Mutating a helical minibinder against a head-tail adaptor protein

The starting design is a 70-residue minibinder that lays its second helix across strands and loops of a head-tail adaptor protein from Actinomycetes, with its first helix adding contacts to the loops. All structures and effects on binding here are computed estimates, and none has been tested experimentally.

Target, possibly one domain of the protein: MDSLVVLRPRMTVDRYSSVEKPDWTLPPERITVPFLVSVQPLSSSEDGPERPAVTTTWRLLTPPGRDLDLRSVDRVEVNGEMTMSVVGDVARYRAGAPGRVHHVRAALERVAG

Starting binder: GALERIRERFVREVEEALEWYVREVERSGSREGVRELTDYLIEYLKALVLGFVRDVREEIRRQARRRFGQ

The two are predicted to dock like this:
Amino acid sequence: MDSLVVLRPRMTVDRYSSVEKPDWTLPPERITVPFLVSVQPLSSSEDGPERPAVTTTWRLLTPPGRDLDLRSVDRVEVNGEMTMSVVGDVARYRAGAPGRVHHVRAALERVAG
Amino acid sequence: GALERIRERFVREVEEALEWYVREVERSGSREGVRELTDYLIEYLKALVLGFVRDVREEIRRQARRRFGQ
């Protein structure tokens, strides 16, 4: 289980499209998550005969019954060491109980330096 | 010691996940809901096992540094 800080970007309006976009040149809001989550490699690139071991994607899972306000524009800081971006949509699961999230799942990738 | 605490935390996390799962299955009104809960439980238990092994390996390495490192 891993500690997590959500990095929420400031939004600025692109004057050509009039669409709000994340602005990572501004300091993001740092939101400390008050519970541990699981961050595990999604592709276990074990040293196989076909490919070298390279981890490019991770999976975030919240513990049972825990919701997390994580958005697709966010980044996360894991264990105070690694910064990752959310890839695609954040999945929220309700198991047939509308309005009650019982876990959250997201794909992550390392932010390029 | 520290390895015993790592094992105890892992056992507690597994027990809590199973208790949660049974409660949610009993509350579920659909086969689809139970399938979703089951898929999550399996995935989460795998994550707990991987985290436990990582914690044990890191603790063994830390103990080795104390005994043989400065």

On helix 2, binder Y40 and Y44 meet the target's T62 to P64 loop, while binder E43 pairs with target R59 and R105 on the strands. At either end, binder L37 rests against target A95 and H102, and binder R54 pairs with target D2. On helix 1, binder W20 covers target P64 and H102. Each design below is built from and compared with the current lead, initially this one.

The first design combines E24Y on helix 1 with R54L on helix 2, and it comes out far behind in the prediction. The original residues form salt bridges, E24 with target R100 and R54 with target D2. Neutral replacements cannot supply that attraction, a plausible cost, but the variant has no reliable modelled placement and the two effects cannot be separated.

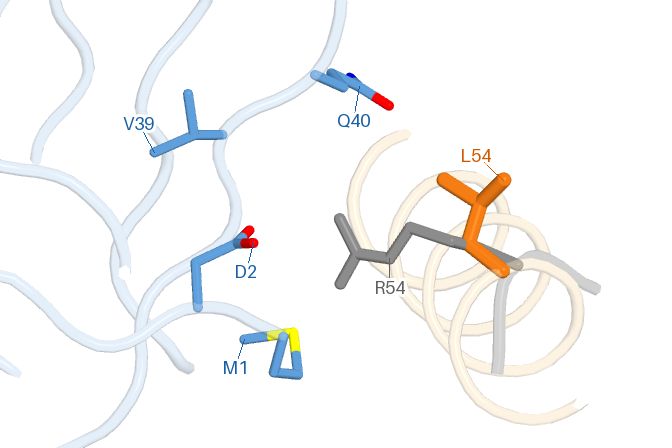
R54L near target M1, D2, V39 and Q40, with the old side chain gray, the new one orange and target residues blue. Only one of the repeated predictions is pictured each time, with dashes for its possible hydrogen bonds; some don't hold up in repeat predictions, and the text doesn't count them.

With Y44H alone, the modelled interaction gets much weaker. Tyrosine here lies against target M1, P63 and P64, a largely nonpolar patch. Histidine is smaller and more polar, so it probably covers the patch poorly, though where this variant sits is uncertain.

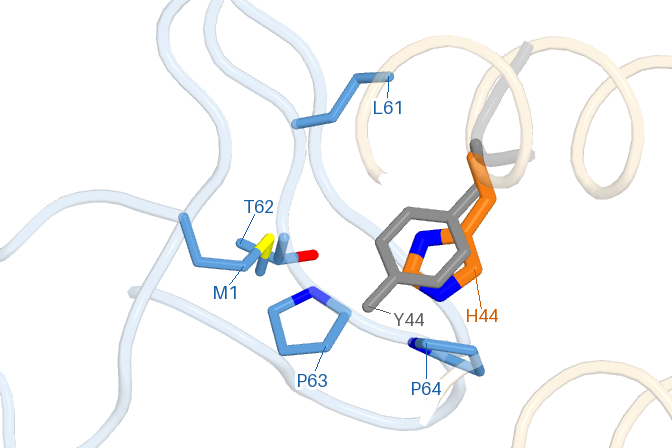
Y44H laid onto the earlier design's pose, beside target M1, P63 and P64.

Pairing Y44H with W20Y on helix 1 is computed to be strongly unfavorable. This time the contacts can be read: H44 keeps target P64 but gives up M1 and P63. Y20 retains the tryptophan's contacts with target P64 and H102 and adds G65, which evidently does not make up for the histidine.

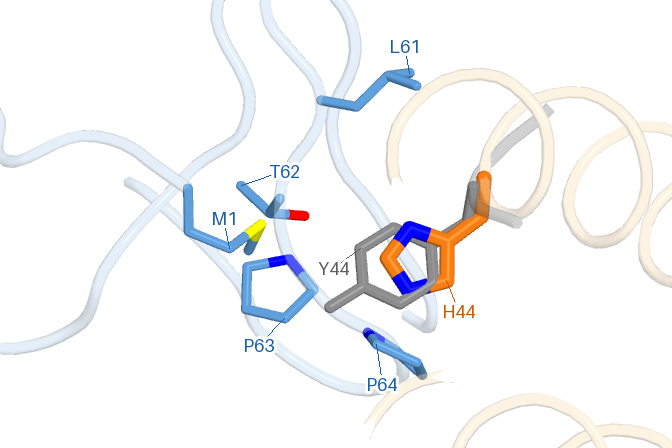
Y44H in the double mutant, with target M1 and L61 through P64.

L37W with Y40F, both on helix 2, sends computed binding sharply down. In the current lead, L37 fits against target A95 and H102, and Y40 hydrogen bonds to the target T62 backbone while touching P64 and H103. Phenylalanine lacks the hydroxyl for that bond, and tryptophan may be too bulky for the leucine's place. Without a dependable pose, both explanations are tentative.

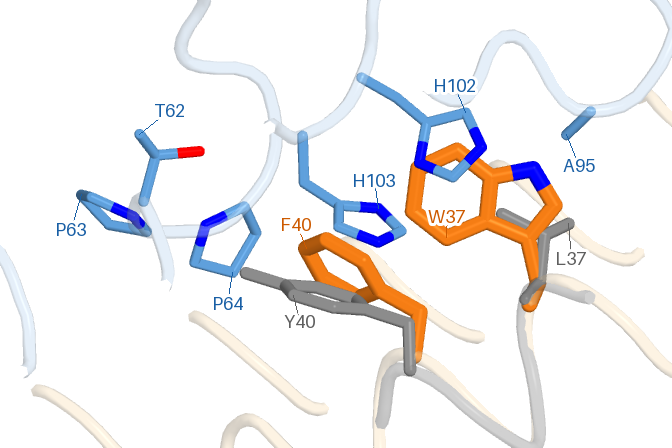
Y40F and L37W laid onto the earlier design's pose, near target T62, P64, A95 and H102.

E36Y, early in helix 2, is inferior by the score. Glutamate rests on target Y93, and tyrosine keeps that contact while also reaching A95. The contacts do not explain the decline, a reminder that touching more of the target need not help.

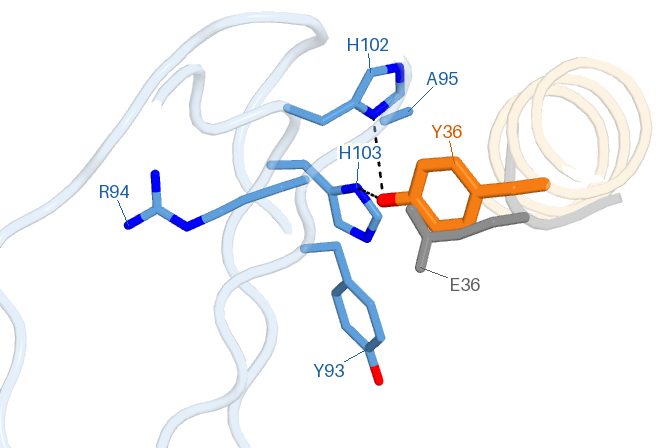
E36Y beside target Y93, R94 and A95.

L50Y, farther along helix 2, comes out ahead in the prediction. Leucine meets only target Q40, whereas tyrosine extends along that strand to P41. Aromatic rings often sit well against proline, and a hydroxyl suits a partly polar surface, which may account for the gain. This design becomes the current lead.

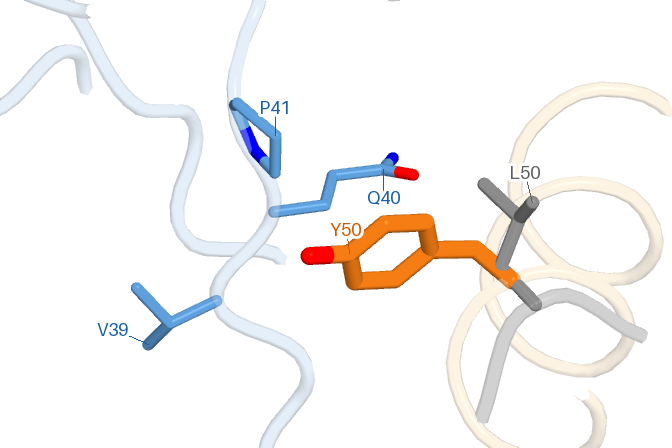
L50Y beside target V39, Q40 and P41.

Y44V together with G51I makes the modelled interaction much weaker. In the current lead, Y44 spans target M1, L61, P63 and P64, while G51 only grazes target M1. Valine is probably too short to replace the ring, and isoleucine could crowd the methionine, but the complex is too uncertain to confirm either idea.

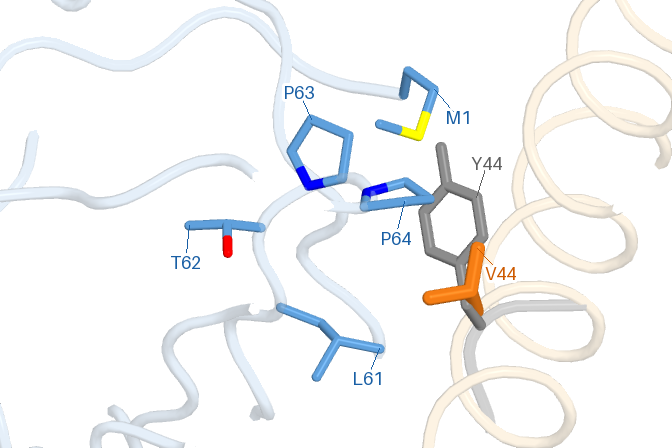
Y44V laid onto the earlier design's pose, near target M1, L61, P63 and P64.

Y44W together with K46D is computed to be favorable. Tryptophan keeps the tyrosine's partners and adds target S38 and T62, while binder position 46 only brushes target Q40 before and after. Elsewhere, binder R54 gains a hydrogen bond to the target M1 backbone, and binder L48 loses its packing against that methionine. The broader ring is an appealing explanation, although the charge reversal may also help near the target's arginines. Both mutations join the current lead.

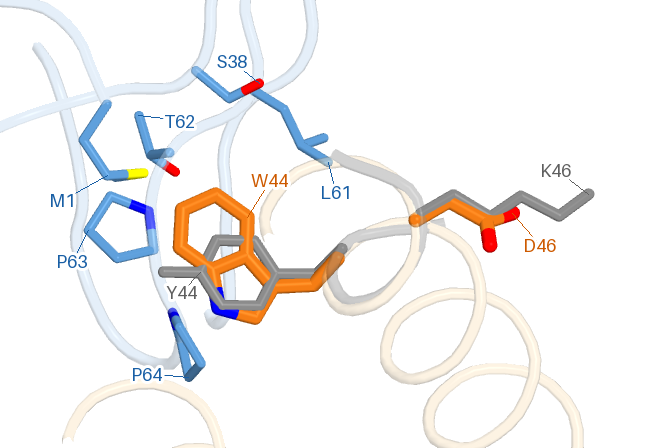
Y44W and K46D, with target M1, S38 and L61 through P64.

The design carrying L48Y and Y50F is far inferior by the score. Y48 makes fuller contact with target M1 than leucine does, F50 still lies on target Q40 and P41, and binder E36 even gains hydrogen bonds to the target backbone at R94 and A95. These contacts leave the drop unexplained. The missing hydroxyl at 50 or the added bulk at 48 could be responsible.

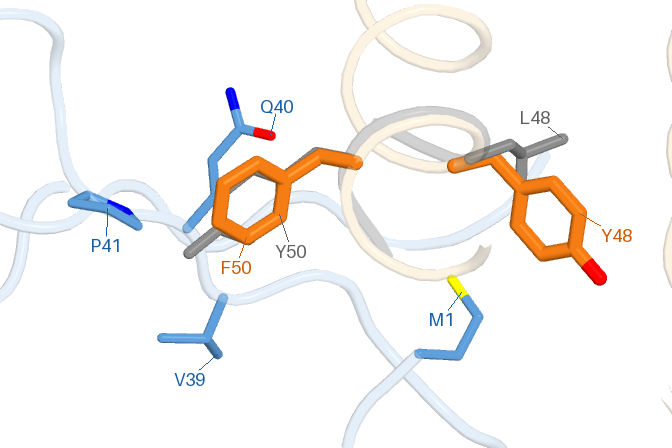
Y50F and L48Y near target M1, V39, Q40 and P41.

With E13R on helix 1 and G51S on helix 2, computed binding goes up. Both original residues scarcely reach target M1, and both replacements settle against it. Arginine offers a long aliphatic stem to the methionine, and the small serine also hydrogen bonds to its backbone. Enclosing this end of the target chain from both helices probably helps, though neither mutation is tested alone. The pair is carried forward.

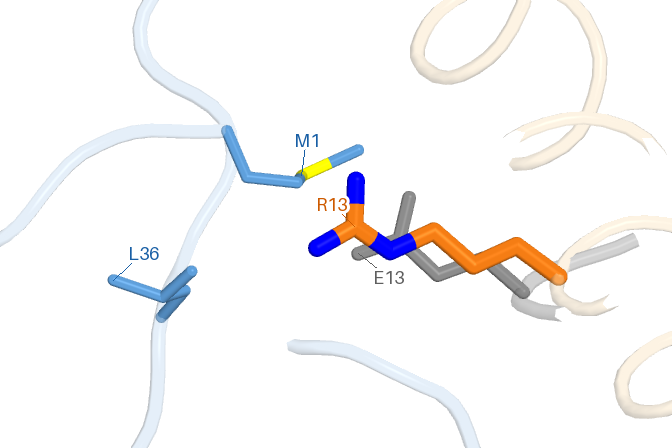
E13R beside target M1 and L36.

G33Y plus E43D leaves the prediction about level. At the start of helix 2, tyrosine covers target A95 and H102 where glycine hardly makes contact, but binder L37 loses its contact with that alanine. D43 preserves the salt bridges to target R59 and R105 and adds a hydrogen bond from its own backbone to R59, while giving up glutamate's packing on both arginines and L61. Gains and losses may cancel, and the current lead stays.

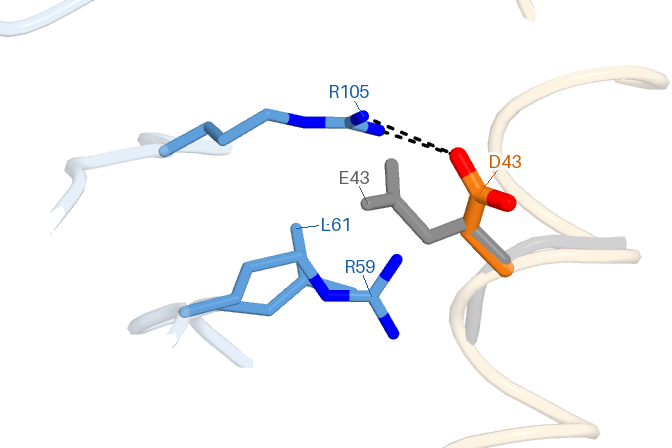
E43D beside target R59, L61 and R105.

L37A plus E43N comes out far behind in the prediction. Alanine no longer reaches target A95 or H102, and neutral asparagine only skims target R59, L61 and R105, with the salt bridges gone. Set beside the aspartate design, this suggests that negative charge at binder position 43 matters, though shortening the leucine may share the blame.

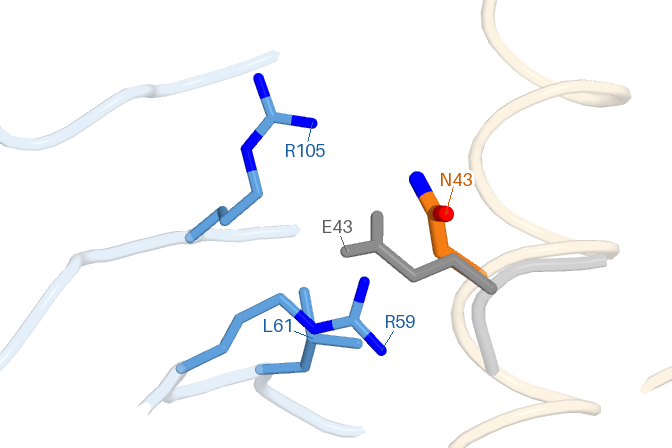
E43N beside target R59, L61 and R105.

Combining A17Y on helix 1 with W44M is computed to be highly unfavorable. Y17 rests on target P64, which alanine hardly reaches. Methionine, however, retains only target L61, abandoning M1 and the T62 to P64 loop, and binder Y40 and E43 lose their packing on target L61. A flexible hydrophobic chain seems a poor substitute for a broad, flat ring.

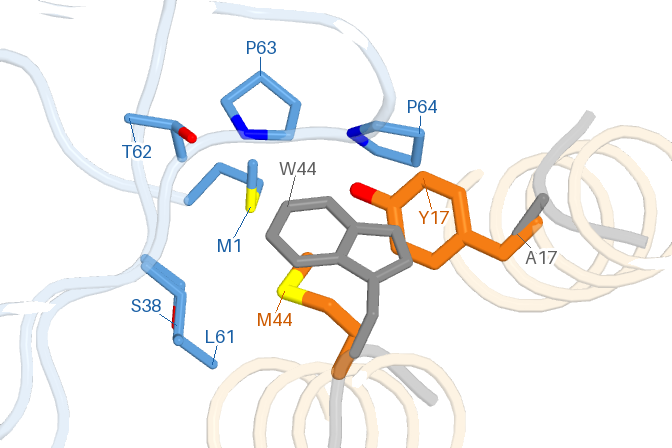
W44M and A17Y, with target M1, S38 and L61 through P64.

Y40D alone makes the modelled interaction much weaker. Tyrosine lies against target L61, P64 and H103 and bonds to the T62 backbone. Aspartate keeps target H103 and finds a hydrogen bond to H102, but loses the rest. Apparently that new bond cannot replace a ring that covers nonpolar surface while delivering a hydroxyl to the loop.

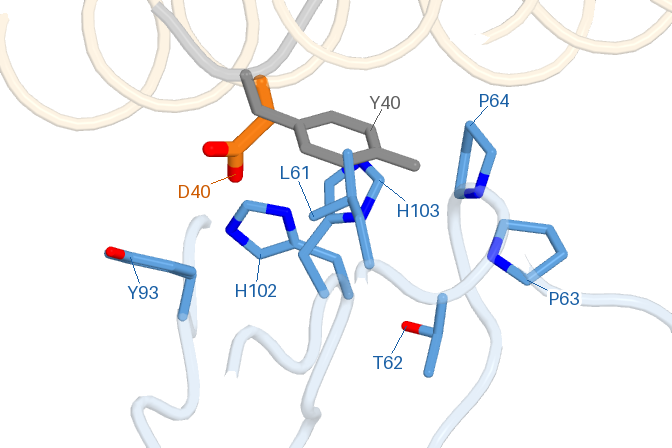
Y40D among target L61, T62, P64, H102 and H103.

Computed binding goes steeply down with Y40G and R54N. Glycine offers only a hydrogen bond from its backbone to target H103 in place of the tyrosine's contacts. The shorter, neutral N54 loses both the salt bridge to target D2 and the bond to the M1 backbone. Helix 2 thus gives up contacts at well separated points, and either loss could be costly.

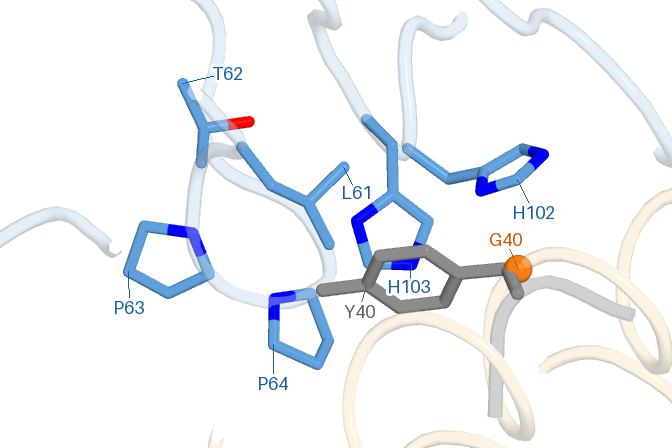
Y40G among target L61, T62, P64 and H103.

E36I with A47L is markedly inferior by the score. In the current lead, E36 touches target Y93 and A95 and hydrogen bonds to H102 and the A95 backbone. Isoleucine has no polar side-chain atoms and keeps only target Y93. In the middle of helix 2, L47 presses on target S38, Q40 and L61 where alanine sits lightly, while binder E43 loses packing on target R105 and binder S51 on target M1. Lost hydrogen bonds and crowding are both plausible causes.

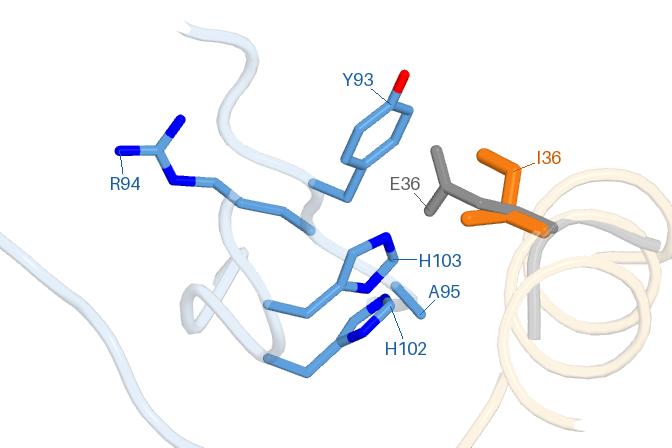
E36I near target Y93, A95 and H102.

L37I with A47L also falls far behind in the prediction. Isoleucine, branched closer to the backbone, keeps target A95 but loses H102. L47 again meets target S38, Q40 and L61, and the same packing losses recur at binder E43 and S51. The repetition suggests that a larger residue at 47 disturbs how the helix sits, although A47L is never isolated.

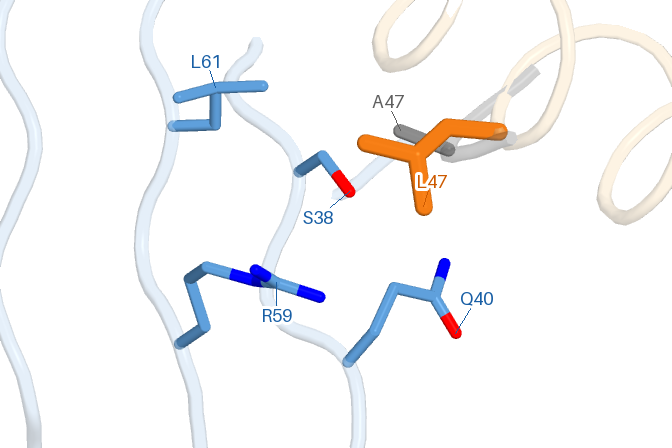
A47L beside target S38, Q40, R59 and L61.

The best design overall carries E13R, Y44W, K46D, L50Y and G51S. It comes out far ahead of the start in the prediction, with a confidently modelled interface in which binder D46 also hydrogen bonds to target Q40.

Final binder: GALERIRERFVRRVEEALEWYVREVERSGSREGVRELTDYLIEWLDALVYSFVRDVREEIRRQARRRFGQ

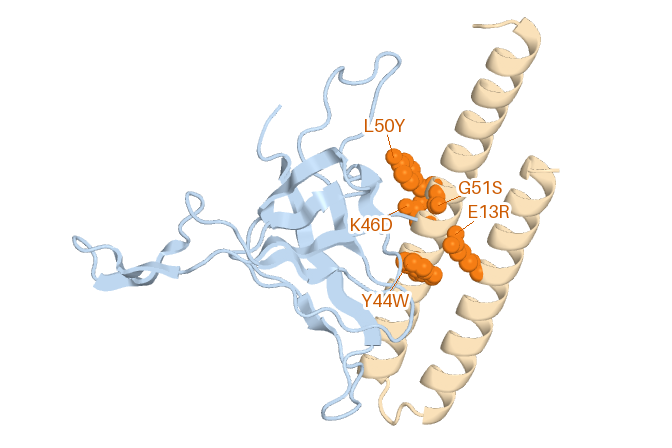
The final complex, with the target pale blue, the binder pale orange and side chains that differ from the start as orange spheres.

For this target, the predictions favor large aromatic residues over its L61 to P64 stretch: tyrosine at binder position 40, able to bond to the loop backbone, and tryptophan at 44. Beside them they favor an acid at 43 facing target R59 and R105, and tyrosine at 50 over target Q40 and P41. Evidence from paired mutations also supports binder E36 and L37 against target A95 and H102, and binder R13, S51 and R54 around target M1 and D2.

The changes to avoid, by the same predictions, are shrinking the rings at binder positions 40 and 44 and, less certainly, removing the salt bridges, dropping the hydroxyls at 40 and 50, reshaping L37, or adding hydrophobic bulk at 47, 48 or 51. Extra contact seems most useful when the existing central packing and polar bonds survive it.